The binder covers a mostly helical patch of adenylate kinase, where leucine, alanine and tryptophan side chains lie among charged lysines, arginines and glutamates.

Target sequence: MKRRIILLGPPGSGKGTIAARLQQEFGLDHVSSGHLLRREVENGSAIGQRAKLFLEKGELVPDRTVLKLMGEWMKSVPLEHGFMLDGFPRTLSQARALDEWLAARNAPIEAVILYDCDLAIVLDRITGRWSCPKCGRVYHIYSVPPKVAGICDDCPVKLTQRADDSEPVVRKRFEIYTRQTRPMAKHYRQQGKLTVVEAALPPEERFAKTVAALN

Starting minibinder, 93 residues: NEDDEKLEKYTRIIHAFLLYSDKETIGELLPKKDSKNYKKYEKLYKKLDKLAEKDKGDLKTAEKFVKTAKKMRKLAKKDGQKDLAAFLDELLQ

The two are predicted to dock like this:
């Protein structure tokens, strides 16, 4: 079974749920830049303190800090144990540097799983999502509709859509995601390592296809 | 264009350098304190580290980083520092 993995996918792709199941069933460490950052902050390390300052200002953690953090983490664990990288690499340059670092240690990335959605599907998923402002219950106009259109089943009040679930915001997020991910996906496809899993599939089918790509 | 391709390549080199920690980096491969040109190697390493820390994704800084790494590689090859030279060859690809 392949054990050194990169997970790619937009927000809402179901990637986190799949990572949790892979860790539970196969013991692969789910490694996210956020997870490692939180650990370093809790440990009070110099890297953690630097990153905390950026987070407190609402700024992105610089590439140099993320790269040093990932380098320290990768040296601290046996790479043969297995891992799933999430949120790193973020750029093609980072992906190439990671590949060189791992190749020097005879532990190359074995598989890259892209949880892909067409923009139309992402738009339908996100913009079709409505919630009750009173009780918080979430509906979807196609898959989990309310009994009465636009009305909460439990609180007879009008359903609302989050501001960040609007079409312009979703389009912008998808464009950013595509621009950052497309070159990395091409890079790993050219190495014969890329598997695309349709994020529109039911969760069990997405998981089954993911497991199949690792065998 | 040529400048964009150069920036991408040089940024990859800086990112590779940053993935190597101080424990496993050029610092561990530096000649011992009593070795020929030790002070020069130390100065070049500190310059690489400083340039990587201030890198903003700009070609000017990336070019200075690569130039400094190439200078260090040339010195390592001249002095017979085989491990350091091999590491810098790999880094600069």
């Amino acid at each position: 079974m392949k054990r050194r993995i990169i997970l790619l996918g937009p927000p809402g792709s179901g990637k986190g749920t799949i990572a949790a199941r892979l860790q539970q069933e196969f013991g692969l460490d789910h490694v996210s830049s956020g997870h490692l950052l939180r650990r370093e902050v809790e440990n009070g390390s110099a890297i953690g303190q630097r990153a905390k300052l950026f987070l407190e200002k609402g700024e992105l953690v610089p590439d140099r800090t993320v790269l040093k953090l990932m380098g320290e983490w990768m040296k601290s664990v046996p790479l043969e144990h297995g891992f799933m990288l999430d949120g790193f690499p973020r750029t093609l340059s980072q992906a190439r540097a990671l590949d060189e670092w791992l190749a020097a240690r005879n532990a190359p990335i074995e598989a890259v799983i892209l949880y892909d959605c067409d923009l139309a599907i992402v738009l339908d998923r996100i913009t079709g999502r409505w919630s009750c402002p009173k009780c918080g219950r979430v509906y979807h106009i196609y898959s989990v509709p309310p009994k009465v259109a636009g009305i909460c089943d439990d609180c007879p009040v009008k359903l609302t859509q989050r501001a960040d679930d609007s079409e312009p915001v979703v389009r912008k997020r998808f464009e950013i995601y595509t621009r950052q991910t497309r070159p990395m996906a091409k890079h790993y496809r050219q190495q014969g390592k890329l598997t695309v899993v349709e994020a529109a599939l039911p969760p069990e089918e997405r998981f089954a296809k993911t497991v199949a790509a690792l065998n | 264009n040529e400048d964009d391709e150069k920036l991408e390549k040089y940024t990859r080199i800086i990112h590779a350098f940053l993935l190597y920690s101080d424990k496993e980096t050029i610092g561990e491969l530096l000649p011992k304190k009593d070795s020929k040109n030790y002070k020069k190697y130390e100065k070049l390493y500190k310059k690489l580290d400083k340039l990587a820390e201030k890198d903003k994704g700009d070609l000017k800084t990336a070019e200075k980083f690569v130039k400094t790494a190439k200078k260090m590689r040339k010195l390592a090859k001249k002095d017979g520092q085989k491990d350091l030279a091999a590491f810098l060859d790999e880094l600069l690809q």

All structures and outcomes here are computed predictions, judged at the interface, and none is measured. The starting design, which the model cannot place reliably on the target, is the first running best. Residues belong to the binder unless marked as the target's.

Trial 1. What do A16P and L19D, both in helix 1, do together?

Result: They are predicted to weaken binding and are dropped. Neither design docks convincingly, so contacts offer no explanation, though proline tends to disrupt helices.

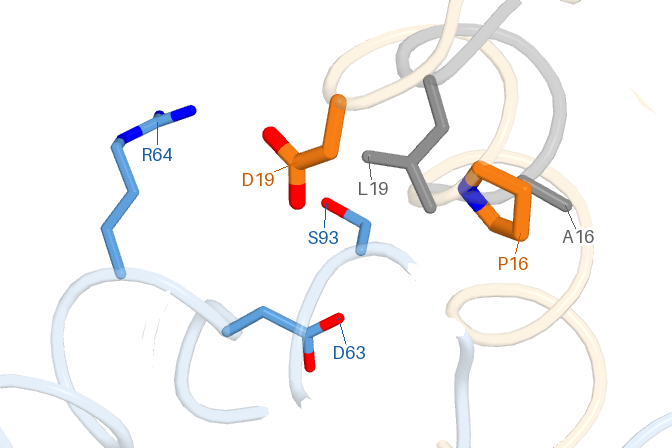
L19D and A16P near target D63, R64 and S93, with the old binder laid onto the new pose (old side chains gray, new orange, target residues blue). Each close-up shows one of several predicted models, with close polar atoms joined by dashes; the text counts only contacts that most of the models share.

Trial 2. How does A16P fare alongside H15Y?

Result: This pair comes out behind in the prediction and is set aside. Placement remains uncertain. Proline is common to both losses but is never tested alone.

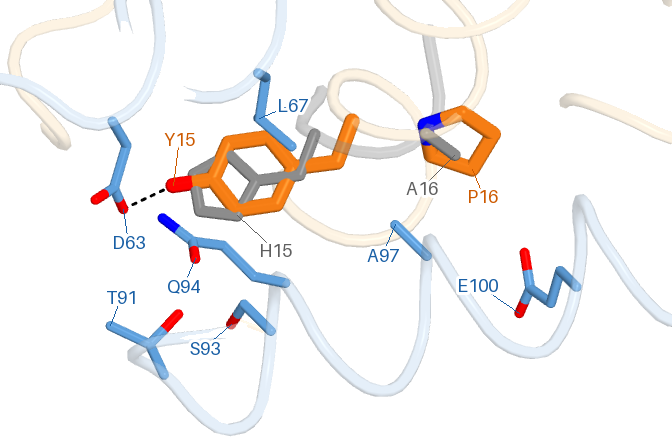
H15Y and A16P near target L67, S93, A97 and E100.

Trial 3. What about A16L?

Result: The modelled interface improves greatly, making this the running best. The binder now takes a definite position, with L16 against target A97, E100 and W101. Leucine suits a helix and probably covers nonpolar surface that alanine cannot reach.

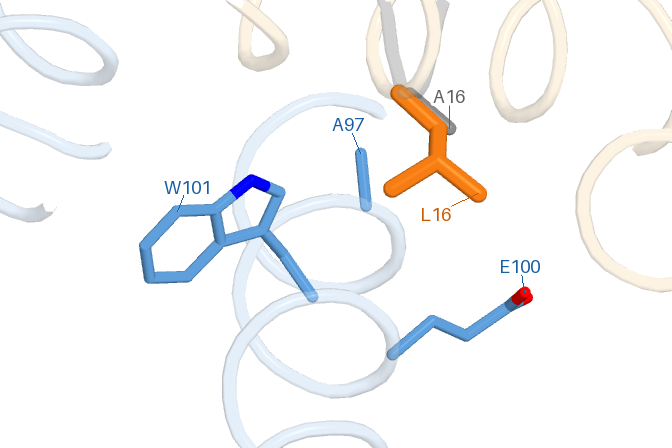
A16L with target A97, E100 and W101.

Trial 4. Does E90R, a charge reversal in helix 5, matter?

Result: It is predicted to strengthen binding and is kept. The glutamate grazes target A104, whereas the arginine grazes target E100. Opposite charges may help, although the contact is marginal.

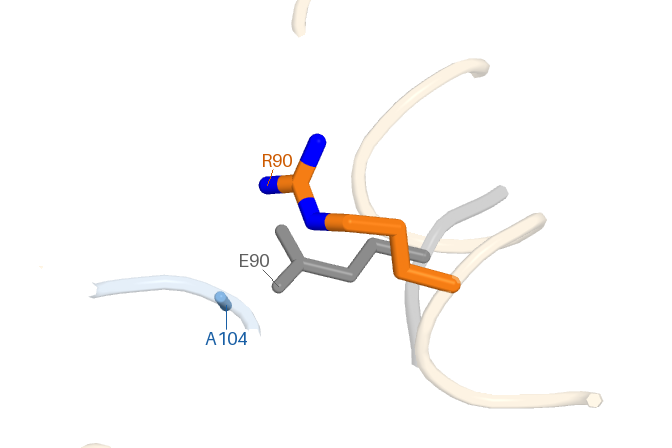
E90R with target A104.

Trial 5. What follows from Q93L at the binder's tail?

Result: The prediction is about level, and the running best stands. A faint contact with target E100 disappears, as does the salt bridge from binder D49 to target K68, suggesting that neither is essential.

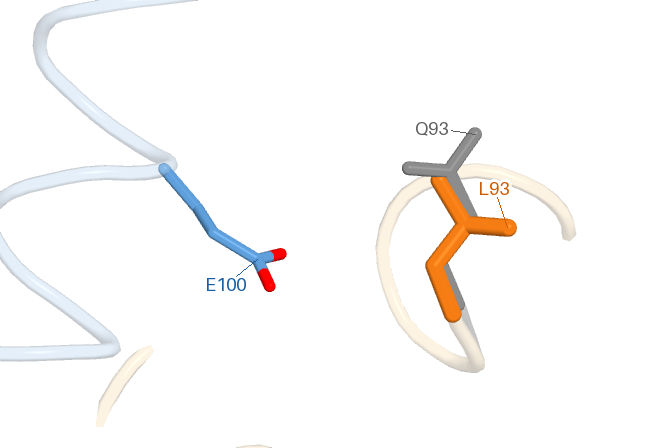
Q93L with target E100.

Trial 6. What does Y20R do in helix 1?

Result: The design is far less likely to bind, by the model, and the edit is discarded. Both side chains rest against target W101, but arginine brings positive charge close to target R105, which probably repels it.

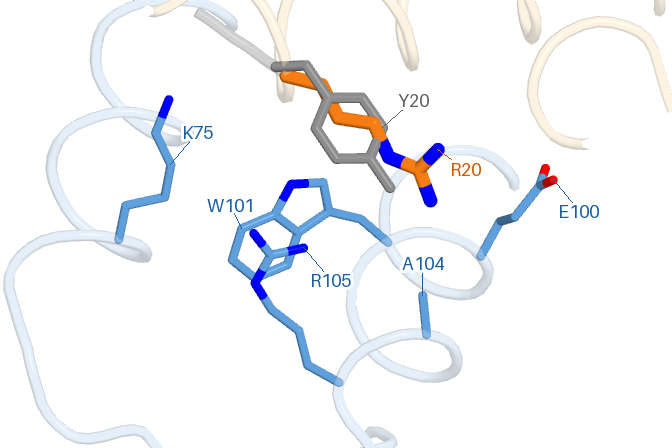
Y20R with target K75, W101 and R105.

Trial 7. How do L19I and R90N fare together?

Result: They come out far behind in the prediction and are dropped. Like leucine, I19 meets target L67, A97 and W101, and N90 still brushes target E100. Elsewhere, D22 gains contact with target K75, while E8 leaves target L92 and D49 loses its bridge to target K68. Isoleucine's branching near the backbone may fit poorly, but either edit could be responsible.

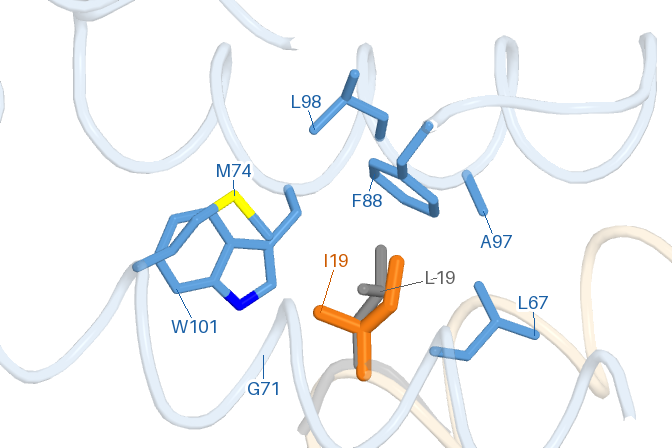
L19I with target L67, A97 and W101.

Trial 8. What happens with Y20D and D83K?

Result: The modelled interface improves, and both edits carry forward. Where tyrosine lies against target W101, aspartate hydrogen-bonds to it and forms salt bridges with target K75 and R105. This apparently outweighs contacts lost between E8 and target L92 and between L16 and target A97. Position 83, in helix 5, has no lasting contact either way, so D20 is the likelier cause, though it is not isolated.

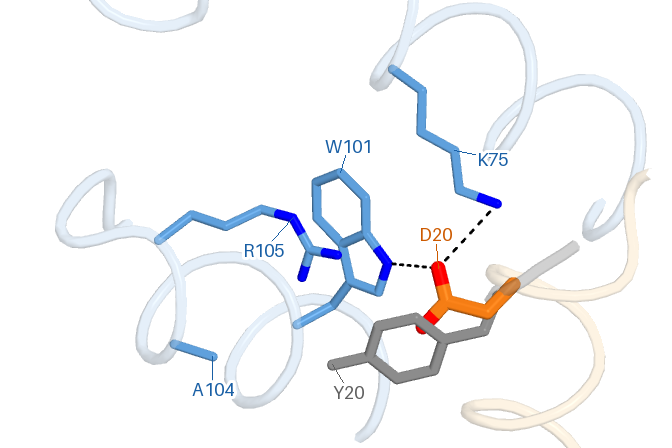
Y20D with target K75, W101 and R105.

Trial 9. What comes of E8A and L19A in helix 1?

Result: Predicted binding weakens sharply, and neither is kept. The binder no longer docks reliably. The edits remove both a salt bridge to target R96 and the leucine lying against target L67, A97 and W101, and their effects cannot be separated.

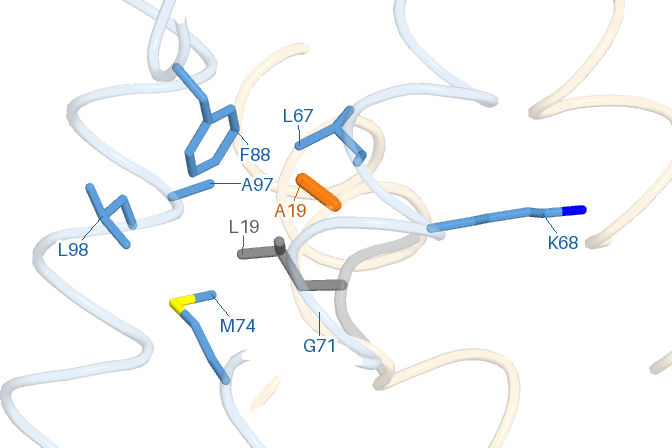
L19A near target L67, M74 and A97, with the variant laid onto the earlier design's pose.

Trial 10. Do Y45F in helix 3 and L88A in helix 5 make a difference?

Result: The pair comes out ahead in the prediction and joins the running best. Neither position consistently touches the target, before or after. D22 gains contact with target E72, perhaps through a shift in the binder's fold, but the cause is unclear.

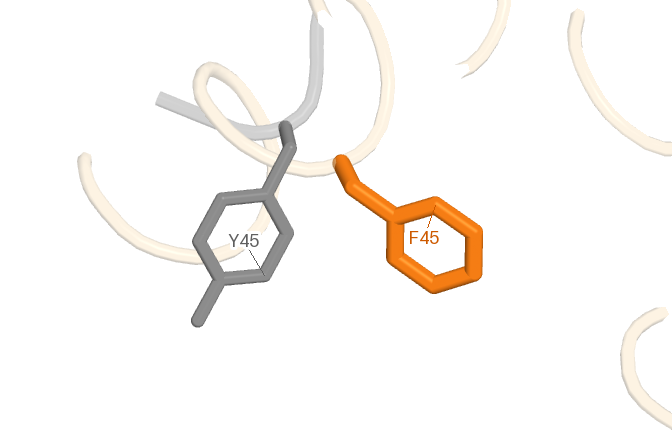
Y45F, with no target residue close enough to draw.

Trial 11. What is the effect of D20K with T25S in helix 2?

Result: The modelled interface deteriorates greatly, so both are rejected. K20 loses aspartate's bonds to target K75, W101 and R105, and S25 loses a glancing contact with target K75. D22 now sits near the like charge of target E72 without packing against it, and D49 loses its bridge to target K68. As with Y20R, positive charge seems ill suited to position 20.

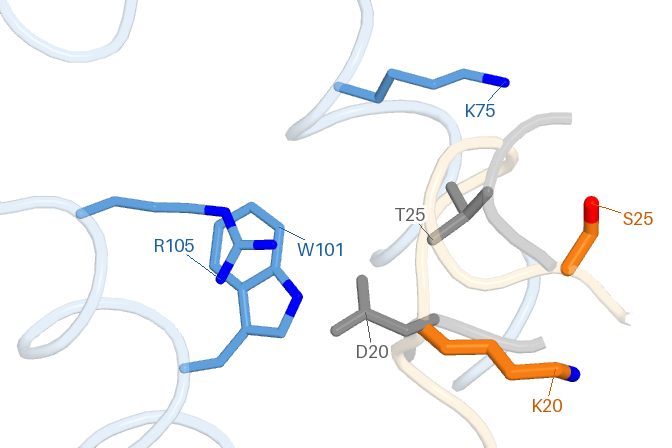
D20K and T25S with target K75, W101 and R105.

Trial 12. How does L19V fare alone?

Result: It is predicted to weaken binding greatly, and leucine stays. Valine retains the backbone hydrogen bond to target K75 and contact with target W101, but loses target L67 and A97. It is probably too short to span this hydrophobic patch.

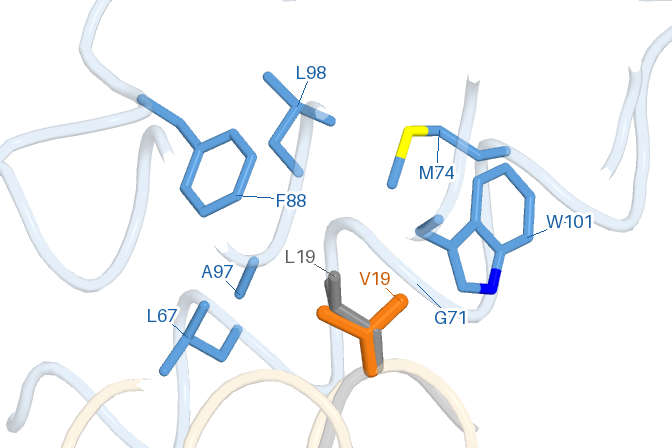
L19V with target L67, A97 and W101.

Trial 13. What does E8D change?

Result: Predicted binding is essentially unchanged, and the running best keeps E8. The shorter aspartate loses the salt bridge to target R96, which therefore seems to contribute little. This points toward L19A as the costly edit in trial 9.

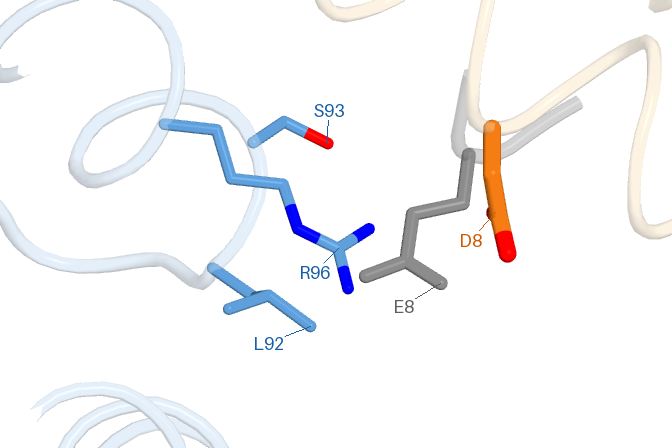
E8D with target L92, S93 and R96.

Trial 14. What about R12V in helix 1?

Result: The design is more likely to bind, by the model, and becomes the running best. Valine keeps arginine's contacts with target R96 and A97 and adds target S93. It may fit more snugly, and it removes a positive charge beside target R96.

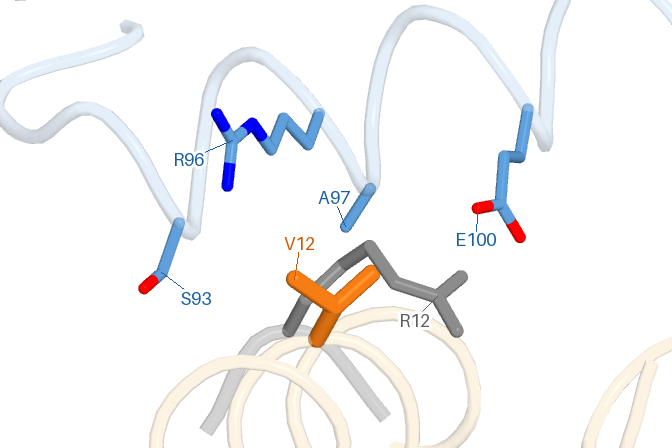
R12V with target S93, R96 and A97.

Trial 15. What does D22G do in the loop after helix 1?

Result: It comes out behind in the prediction and is dropped. Glycine gives up the salt bridge to target K75 and most contact with target E72. D20 also loses its bridge to target K75, and L16 parts from target E100. New hydrogen bonds to target K75, from T25 and the D20 backbone, apparently do not compensate.

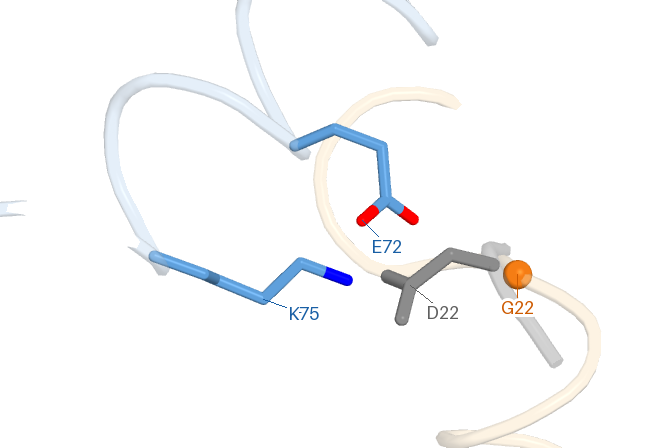
D22G with target E72 and K75.

Trial 16. How does V12N compare with the running best?

Result: The modelled interface deteriorates, so valine stays. Asparagine trades packing against target S93, R96 and A97 for hydrogen bonds to target E100 and the target A97 backbone, while H15 gains one to target S93. These bonds may not repay the cost of stripping water from a polar side chain.

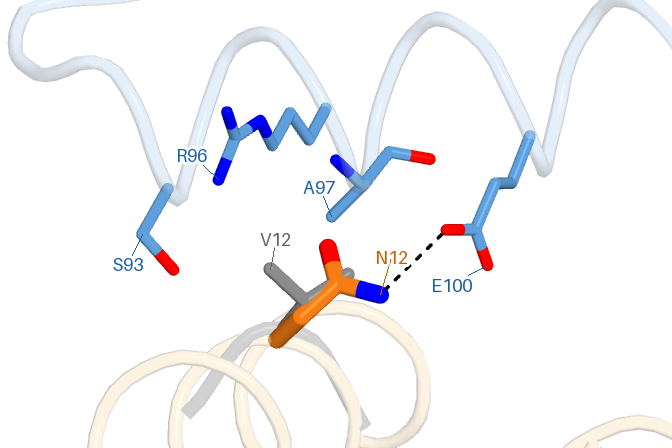
V12N with target S93, R96, A97 and E100.

The best design overall comes from trial 14 and carries R12V, A16L, Y20D, Y45F, D83K, L88A and E90R. It is far ahead of the start in the prediction, with a confidently modelled interface.

Final sequence: NEDDEKLEKYTVIIHLFLLDSDKETIGELLPKKDSKNYKKYEKLFKKLDKLAEKDKGDLKTAEKFVKTAKKMRKLAKKDGQKKLAAFADRLLQ

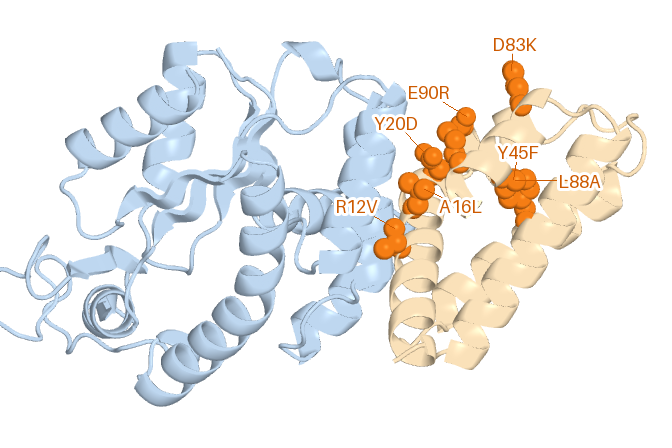
The final complex, with the target pale blue, the binder pale orange and side chains that differ from the start as orange spheres.

The predictions favor a binder that lays one largely nonpolar helix face across target L67, S93, A97 and W101. Leucines at 16 and 19 and a compact valine at 12 appear to carry this face, flanked by T11, H15 and L18. Around it they favor acidic side chains facing basic ones: D20 pairs with target K75 and R105, and D22 with target K75. From helix 3, the untested E53 reaches target R50, R64 and K68, while D49's bridge to target K68 seems dispensable.

The predictions argue against positive charge at 20, a shorter side chain at 19, asparagine at 12 and glycine at 22. Proline at 16 and isoleucine or aspartate at 19 also look unfavorable, though each is seen only alongside another edit.